Interviewer: What is the target?

Designer: The pilus assembly protein PilZ from Caulobacter, possibly just one domain of it. The binder is an antibody Fv, and every structure and binding effect here is computed, not measured.

Interviewer: The target reads: MQNPGKVLCGVFAWDCIVRDQSDTGLRIQMLSSATPPGGFQLVDLATGYAHDVRVIWQKDRELGLRIIRSHDLRGLAPAALQTAKRIWQAGQGRVSAS

The starting design is: VH: EVQLQESGPSLVKPSQTLSLTCSVTGDSIESDYWSWIRKFPGNKLEYMGYINSSHNTYYHPSLKSRISITRDTSKNQHYLQLSSVTTEDTATYYCANNDGDYWGEGTLVTVSA VL: DIVLTQSPATLSVTPGDSVSLSCRASQSVSSFLHWYQQKSHESPRLLIKYADERASGIPSRFSGSGSGTDFTLSINSVETEDFGMYFCQQDFFLPYTFGGGTKLEIK

Backbone model:
């Protein structure tokens, strides 16, 4: 898969591509040299889901992630998810078909 | 089974560099993030920083000018160096894995003239 | 920096009592809040990860709840080996931070 994504870390949002997804894990590729911490929120701009994830391994710009919790942004979102929802909504005009 | 063990001097003089080693058995440090944490007198815990499998590091901002975390994958070890120590650096130092499932036994380091 | 405020500072109980320990974050840490136990002269022991998931080997009398800013560790029927310090820790925002701890002691 080639879903555009955002890694949310503090006040930063870094671009990535979601390469694979299973029920319990994700594999992503960072589009920059930014190094995310061991845990973060990942917004999948194609699906409208945000995932709380933990880094299992890193190789170059590729990260293997465990999914801790997934949040559906496509409806009303609680205050804690407002940043993720705003990022998803802003990306809707820029998501290209794969 | 993963086990971590800290090693290094228990007494360091002010202005010197504190150097500690974390030895990991039963797993490889290539597959995870590895952390240093210290506990001050009075039960205050401070997260000092980490190193990951790509040798990327994070350091606590208050320590950034004095701290270095490095690793040797072939020896399955990672290292803490803290320069220009003062008595305020007296603490028990721990290494731990990313998940927090495994902690070393801790080593008390006293900074005293 | 995220401040984690633990209350009460000390909790005196008799074995068999059920207790709750509080941890409040200065801003949302989502689910990235963990609980540790530390007994005298021992290393911290992970009890609960990600607010509510028991770590491997942790007895079922320990449970966690909460999300965002307000978190609770519950011990159902305290046993004599449970006395010691309890810390919460967040790893959502760098720098990662710990709470000041709650001492669980025998009454």
């Amino acid at each position: 898969m080639q879903n555009p994504g955002k890694v949310l870390c503090g006040v930063f949002a870094w671009d990535c591509i979601v390469r694979d997804q299973s029920d319990t894990g994700l594999r992503i590729q960072m589009l920059s040299s930014a190094t995310p911490p061991g845990g973060f929120q990942l917004v999948d701009l194609a699906t409208g889901y945000a995932h709380d994830v933990r880094v299992i391994w890193q190789k170059d710009r590729e990260l293997g992630l465990r999914i801790i919790r997934s949040h559906d942004l496509r409806g009303l979102a609680p205050a804690a998810l407002q940043t993720a929802k705003r990022i998803w909504q802003a990306g809707q005009g820029r998501v290209s078909a794969s | 089974e993963v086990q971590l063990q800290e090693s290094g001097p228990s007494l360091v003089k002010p202005s010197q560099t504190l150097s500690l080693t974390c030895s990991v058995t039963g797993d490889s440090i290539e597959s995870d993030y590895w952390s240093w944490i210290r506990k001050f007198p009075g039960n205050k815990l401070e997260y000092m920083g980490y190193i990951n499998s790509s040798h990327n590091t994070y350091y606590h901002p208050s320590l950034k000018s004095r701290i270095s975390i490095t690793r040797d994958t072939s020896k399955n070890q990672h290292y803490l160096q803290l320069s220009s120590v003062t008595t305020e650096d007296t603490a028990t130092y721990y290494c731990a894995n990313n998940d927090g499932d495994y902690w070393g036994e801790g080593t008390l380091v006293t900074v005293s003239a | 920096d995220i401040v984690l405020t633990q209350s009460p500072a000390t909790l005196s109980v008799t074995p068999g009592d059920s207790v709750s320990l509080s941890c409040r974050a200065s801003q949302s840490v989502s689910s990235f809040l963990h609980w540790y136990q530390q007994k005298s002269h021992e290393s911290p022991r992970l009890l609960i990860k990600y607010a509510d998931e028991r770590a491997s080997g942790i007895p079922s009398r320990f449970s966690g709840s909460g999300s965002g800013t307000d978190f609770t560790l519950s011990i159902n029927s305290v046993e004599t080996e449970d006395f010691g310090m309890y810390f919460c820790q967040q790893d959502f925002f760098l720098p990662y931070t710990f709470g000041g701890g709650t001492k669980l002691e025998i009454k």

Where is the site?

Designer: Mainly on strands spanning target D52 to K59 and R66 to R69, and the stretch from T35 to Q41. Binder residues carry VH or VL, numbered sequentially along each chain; unprefixed residues are the target's.

Interviewer: VL Y50 hydrogen-bonds to R54 and lies against it and I68. Would VL Y50I be a step backward?

Designer: Yes, predicted binding worsens sharply. Isoleucine keeps only I68, and new salt bridges from VH E30 and VH D99 to R66 don't compensate. It probably misses the ring's broad contact.

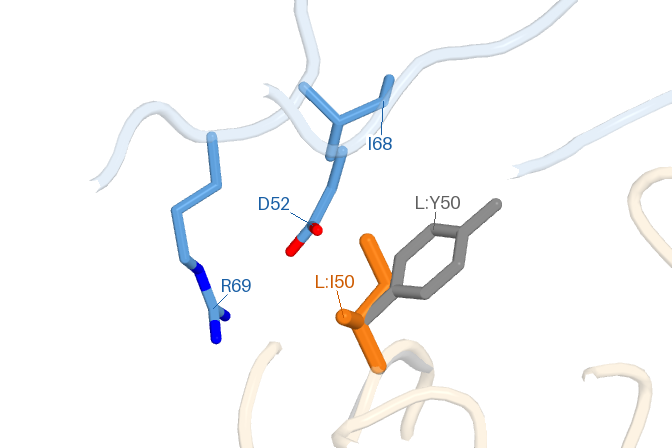
VL Y50I near D52, I68 and R69, with the old side chain overlaid in gray, the new in orange and target residues in blue. The close-ups each come from a single predicted structure, whose polar contacts are dashed; the description keeps to bonds found in a majority of the models.

Interviewer: VH Y33 hydrogen-bonds to Q58 and the P36 backbone, and rests on P37, G38 and V55. Does VH Y33D lose or gain affinity?

Designer: It loses heavily in the prediction, with no reliable placement. A short, charged side chain likely suits this largely nonpolar patch poorly.

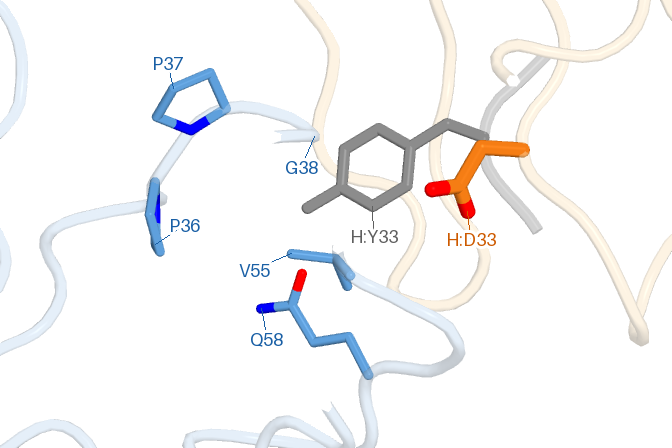
VH Y33D overlaid on the earlier pose, with P36, P37, G38, V55 and Q58.

Interviewer: Next is VH Y33F + VH N98I + VL Y50F + VL L94I. Besides those tyrosines, VH N98 grazes G38, R54 and V55, and VL L94 touches P37. True or false: this mutant outperforms the start.

Designer: False, they are predicted to tie. VH F33 retains G38 and V55, VL F50 retains I68 and adds a backbone hydrogen bond to R69, and the isoleucines contribute little contact. The rings may matter more than their hydroxyls, though the changes could offset each other.

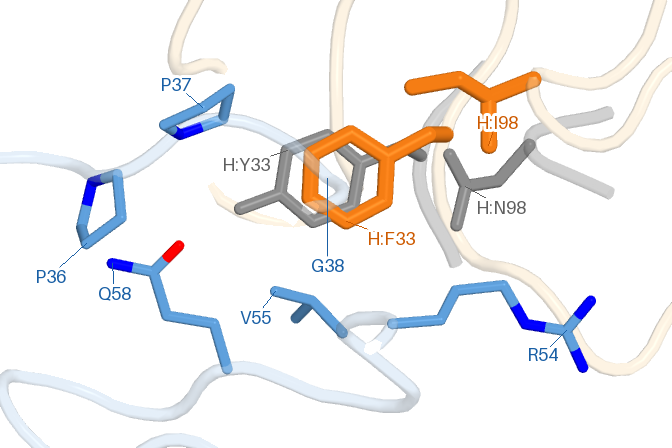
VH Y33F + VH N98I with P36, P37, G38, R54, V55 and Q58.

Interviewer: VH S54 skims Q58, K59 and D60, while VH N56 hydrogen-bonds to T35. Is VH S54N + VH N56G a step backward?

Designer: No, a predicted step forward, and both changes stay. VH N54 reaches D60 and hydrogen-bonds to its backbone, while VH G56 only brushes T35. VH Y50 gains P37, and VH N98 bonds to the G38 backbone. The loop may settle more closely, but neither change can be credited alone.

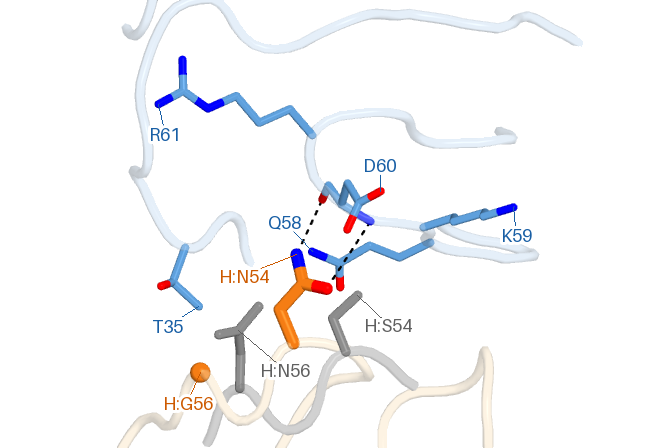
VH S54N + VH N56G with T35, Q58, K59, D60 and R61.

Interviewer: VH S31 contacts W57 and the Q58 backbone, VH D99 forms a salt bridge with R54, VL S31 hydrogen-bonds to D52 and R69, and VL F93 touches G10. True or false: VH S31N + VH D99F + VL S31D + VL F93N beats the best design so far.

Designer: False, it is predicted to do far worse, and its pose is uncertain. Repulsion between VL D31 and D52 is one plausible cause among four changes.

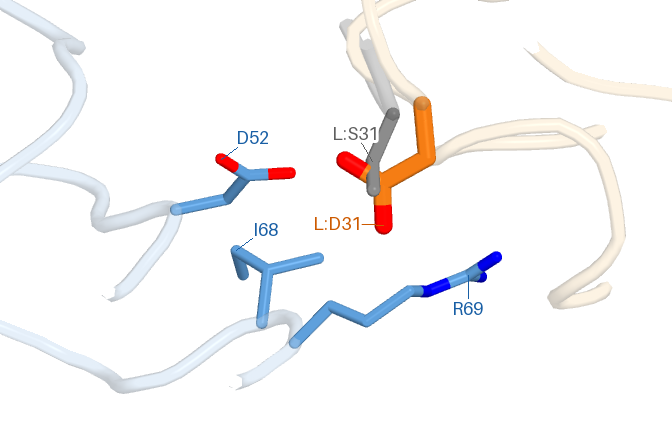
VL S31D overlaid on the earlier pose, with D52, I68 and R69.

Interviewer: Starting from that same serine by W57 and Q58, does VH S31Y alone lose or gain affinity?

Designer: It gains predicted affinity and is carried forward. Tyrosine keeps the backbone bond to Q58 and lies against both W57 and K59, while VH S53 packs against Q58. The larger ring probably covers surface that serine cannot reach.

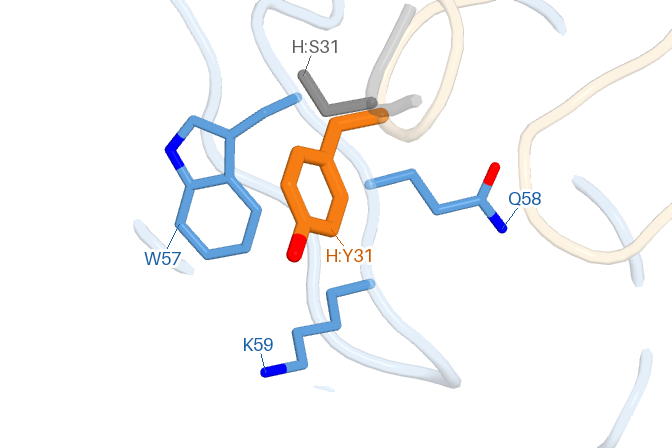
VH S31Y with W57, Q58 and K59.

Interviewer: VH S53 hydrogen-bonds to the side chain and backbone of Q58, and VH D99 pairs with R54. Would VH S53G + VH D99A set us back?

Designer: No, the prediction is more like standing still. Glycine hardly reaches Q58 and alanine has no lasting contact, so the lost interactions seem dispensable.

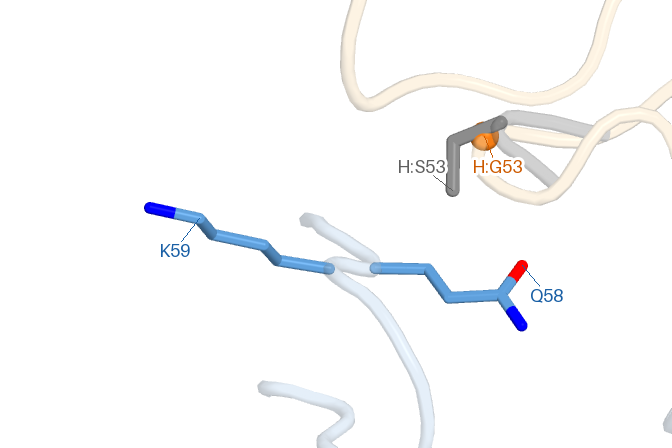
VH S53G with Q58 and K59.

Interviewer: VH G56 brushes T35, and VL Y50 contacts R54, I68 and R69. Does VH G56S + VL Y50K lose or gain?

Designer: Predicted affinity falls steeply, and no dependable pose emerges. Lysine removes the ring and brings positive charge among arginines, a likely problem, though the serine's share is unknown.

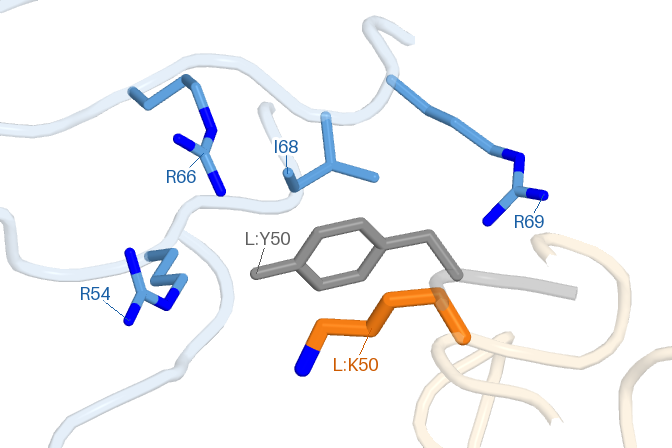
VL Y50K with R54, R66, I68 and R69.

Interviewer: True or false: VH S53G by itself, replacing that serine bonded to Q58, outperforms the best design so far.

Designer: False, a predicted tie. Glycine again just grazes Q58, perhaps because neighbors already hold it adequately. The matching result also suggests VH D99A makes little difference.

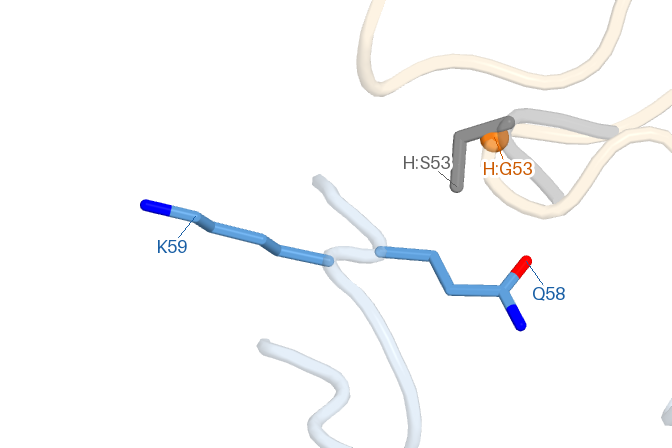
VH S53G with Q58 and K59.

Interviewer: VL L94 now lightly touches C9 and P37. Is VL L94F a step backward?

Designer: No, predicted binding holds level. The ring finds no consistent partner, although VL S31 gains a hydrogen bond to R69. This position looks peripheral.

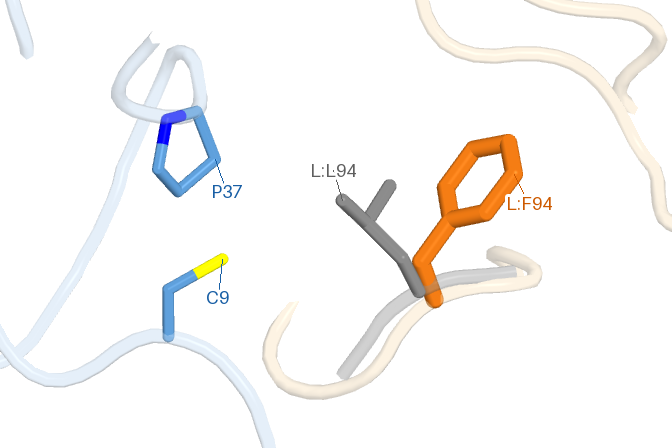
VL L94F with C9 and P37.

Interviewer: Consider VH D32K + VH S53G + VH D99S + VL F92L. VH D32 has no stable contact, VH S53 holds Q58, VH D99 pairs with R54, and VL F92 rests on Q41. Loss or gain?

Designer: A predicted gain, so all four stay. VL L92 packs against F40, VH K32 grazes I56, and VH G53 bonds to Q58 through its backbone. VH N54 also gains Q58. However, the VH D99 salt bridge goes, VH Y31 leaves W57, and VL Y50 stops packing against R54. Better nonpolar fit at F40 may help, but no change is isolated as the cause.

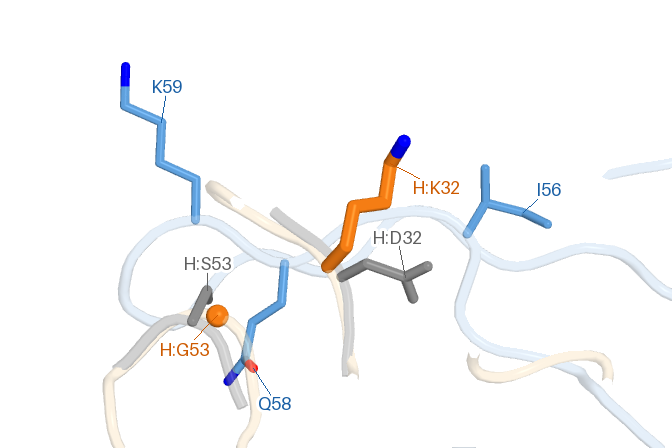
VH S53G + VH D32K with I56, Q58 and K59.

Interviewer: VL E53 forms a salt bridge with R66, and VL Y96 skims P37, G38 and G39. True or false: VL E53Q + VL Y96E outperforms the best design so far.

Designer: False, it underperforms in the prediction. Glutamine only brushes I68 and R69, and glutamate finds no partner. VL L94 gains P37, but VH N54 loses Q58. The missing salt bridge or the new charge could be responsible.

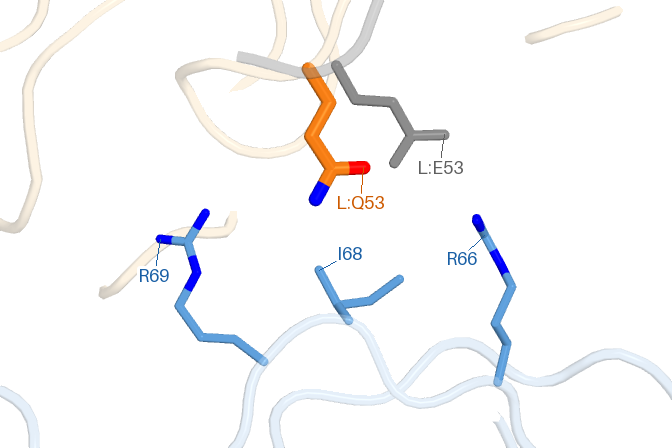
VL E53Q with R66, I68 and R69.

Interviewer: VL L92 sits against F40. Would VL L92I be a step backward?

Designer: No, it is predicted to stand still. Isoleucine keeps F40, though VH Y50 loses a hydrogen bond to the P36 backbone. Either branched nonpolar side chain seems to fit.

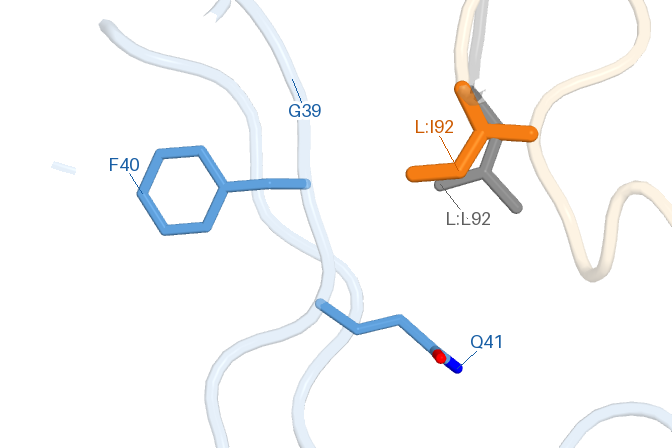
VL L92I with G39, F40 and Q41.

Interviewer: VL Y50 hydrogen-bonds to R54 and touches I68. Does VL Y50L lose or gain affinity?

Designer: It suffers a large predicted loss, keeping only I68. Phenylalanine also lacks the R54 bond yet is tolerated in combination, so the aromatic ring is probably what counts.

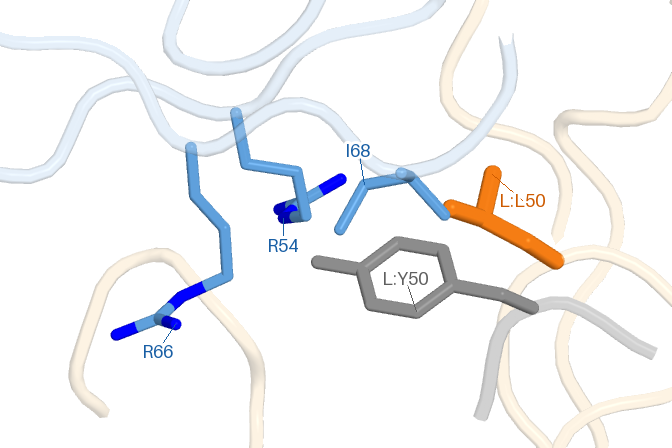
VL Y50L with R54, R66 and I68.

Interviewer: VH Y33 spans P36 to G38, V55 and Q58; VH N54 holds Q58 and D60; VL F32 covers G39, F40, D52 and V53; and VL Y96 skims P37 to G39. True or false: VH Y33R + VH N54Q + VL F32Y + VL Y96W beats the best design so far.

Designer: False, it is predicted to fall far short, without a trustworthy pose. Charge at VH 33 is again suspect, but the three enlarged side chains could also crowd the interface.

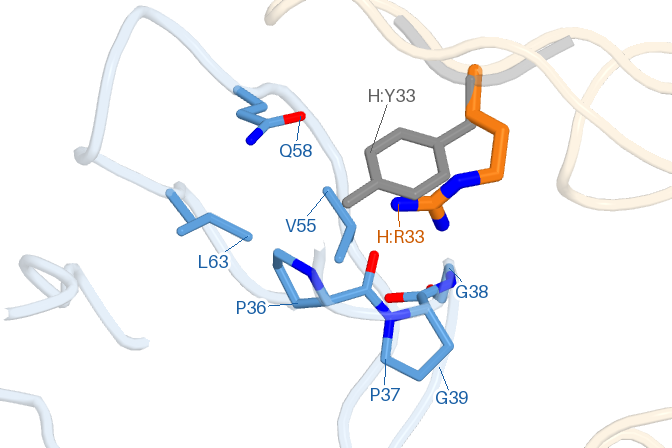
VH Y33R overlaid on the earlier pose, with P36 to G39, V55, Q58 and L63.

Interviewer: Which design comes out best overall?

Designer: The one with VH S31Y + VH D32K + VH S53G + VH S54N + VH N56G + VH D99S + VL F92L. It has a confidently modelled interface and is predicted to bind far better than the start: VH: EVQLQESGPSLVKPSQTLSLTCSVTGDSIEYKYWSWIRKFPGNKLEYMGYINGNHGTYYHPSLKSRISITRDTSKNQHYLQLSSVTTEDTATYYCANNSGDYWGEGTLVTVSA VL: DIVLTQSPATLSVTPGDSVSLSCRASQSVSSFLHWYQQKSHESPRLLIKYADERASGIPSRFSGSGSGTDFTLSINSVETEDFGMYFCQQDLFLPYTFGGGTKLEIK

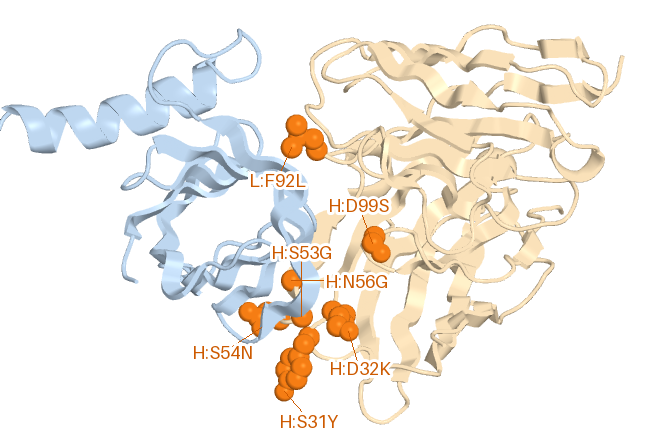
The final complex, target pale blue and binder pale orange, with side chains that differ from the start as orange spheres.

Interviewer: So what does this target want from a binder?

Designer: The predictions favor aromatic rings at VH 33 over P37, G38 and V55, at VL 50 beside R54 and I68, and at VH 31 against K59. They favor leucine or isoleucine at VL 92 on F40, which VL F32 also covers.

Around these, the best model uses asparagines at VH 52, 54 and 98 for Q58, D60 and the G38 backbone, serines at VL 30 and 31 for D52, and acids at VL 53 and 91 for R66 and R54. VH 53, VH 99 and VL 94 look more forgiving.

The predictions argue against aliphatic replacements at VL 50 and aspartate at VH 33. On weaker evidence from combined changes, they also disfavor positive charge at either position, an acid facing D52, and giving up the R66 salt bridge.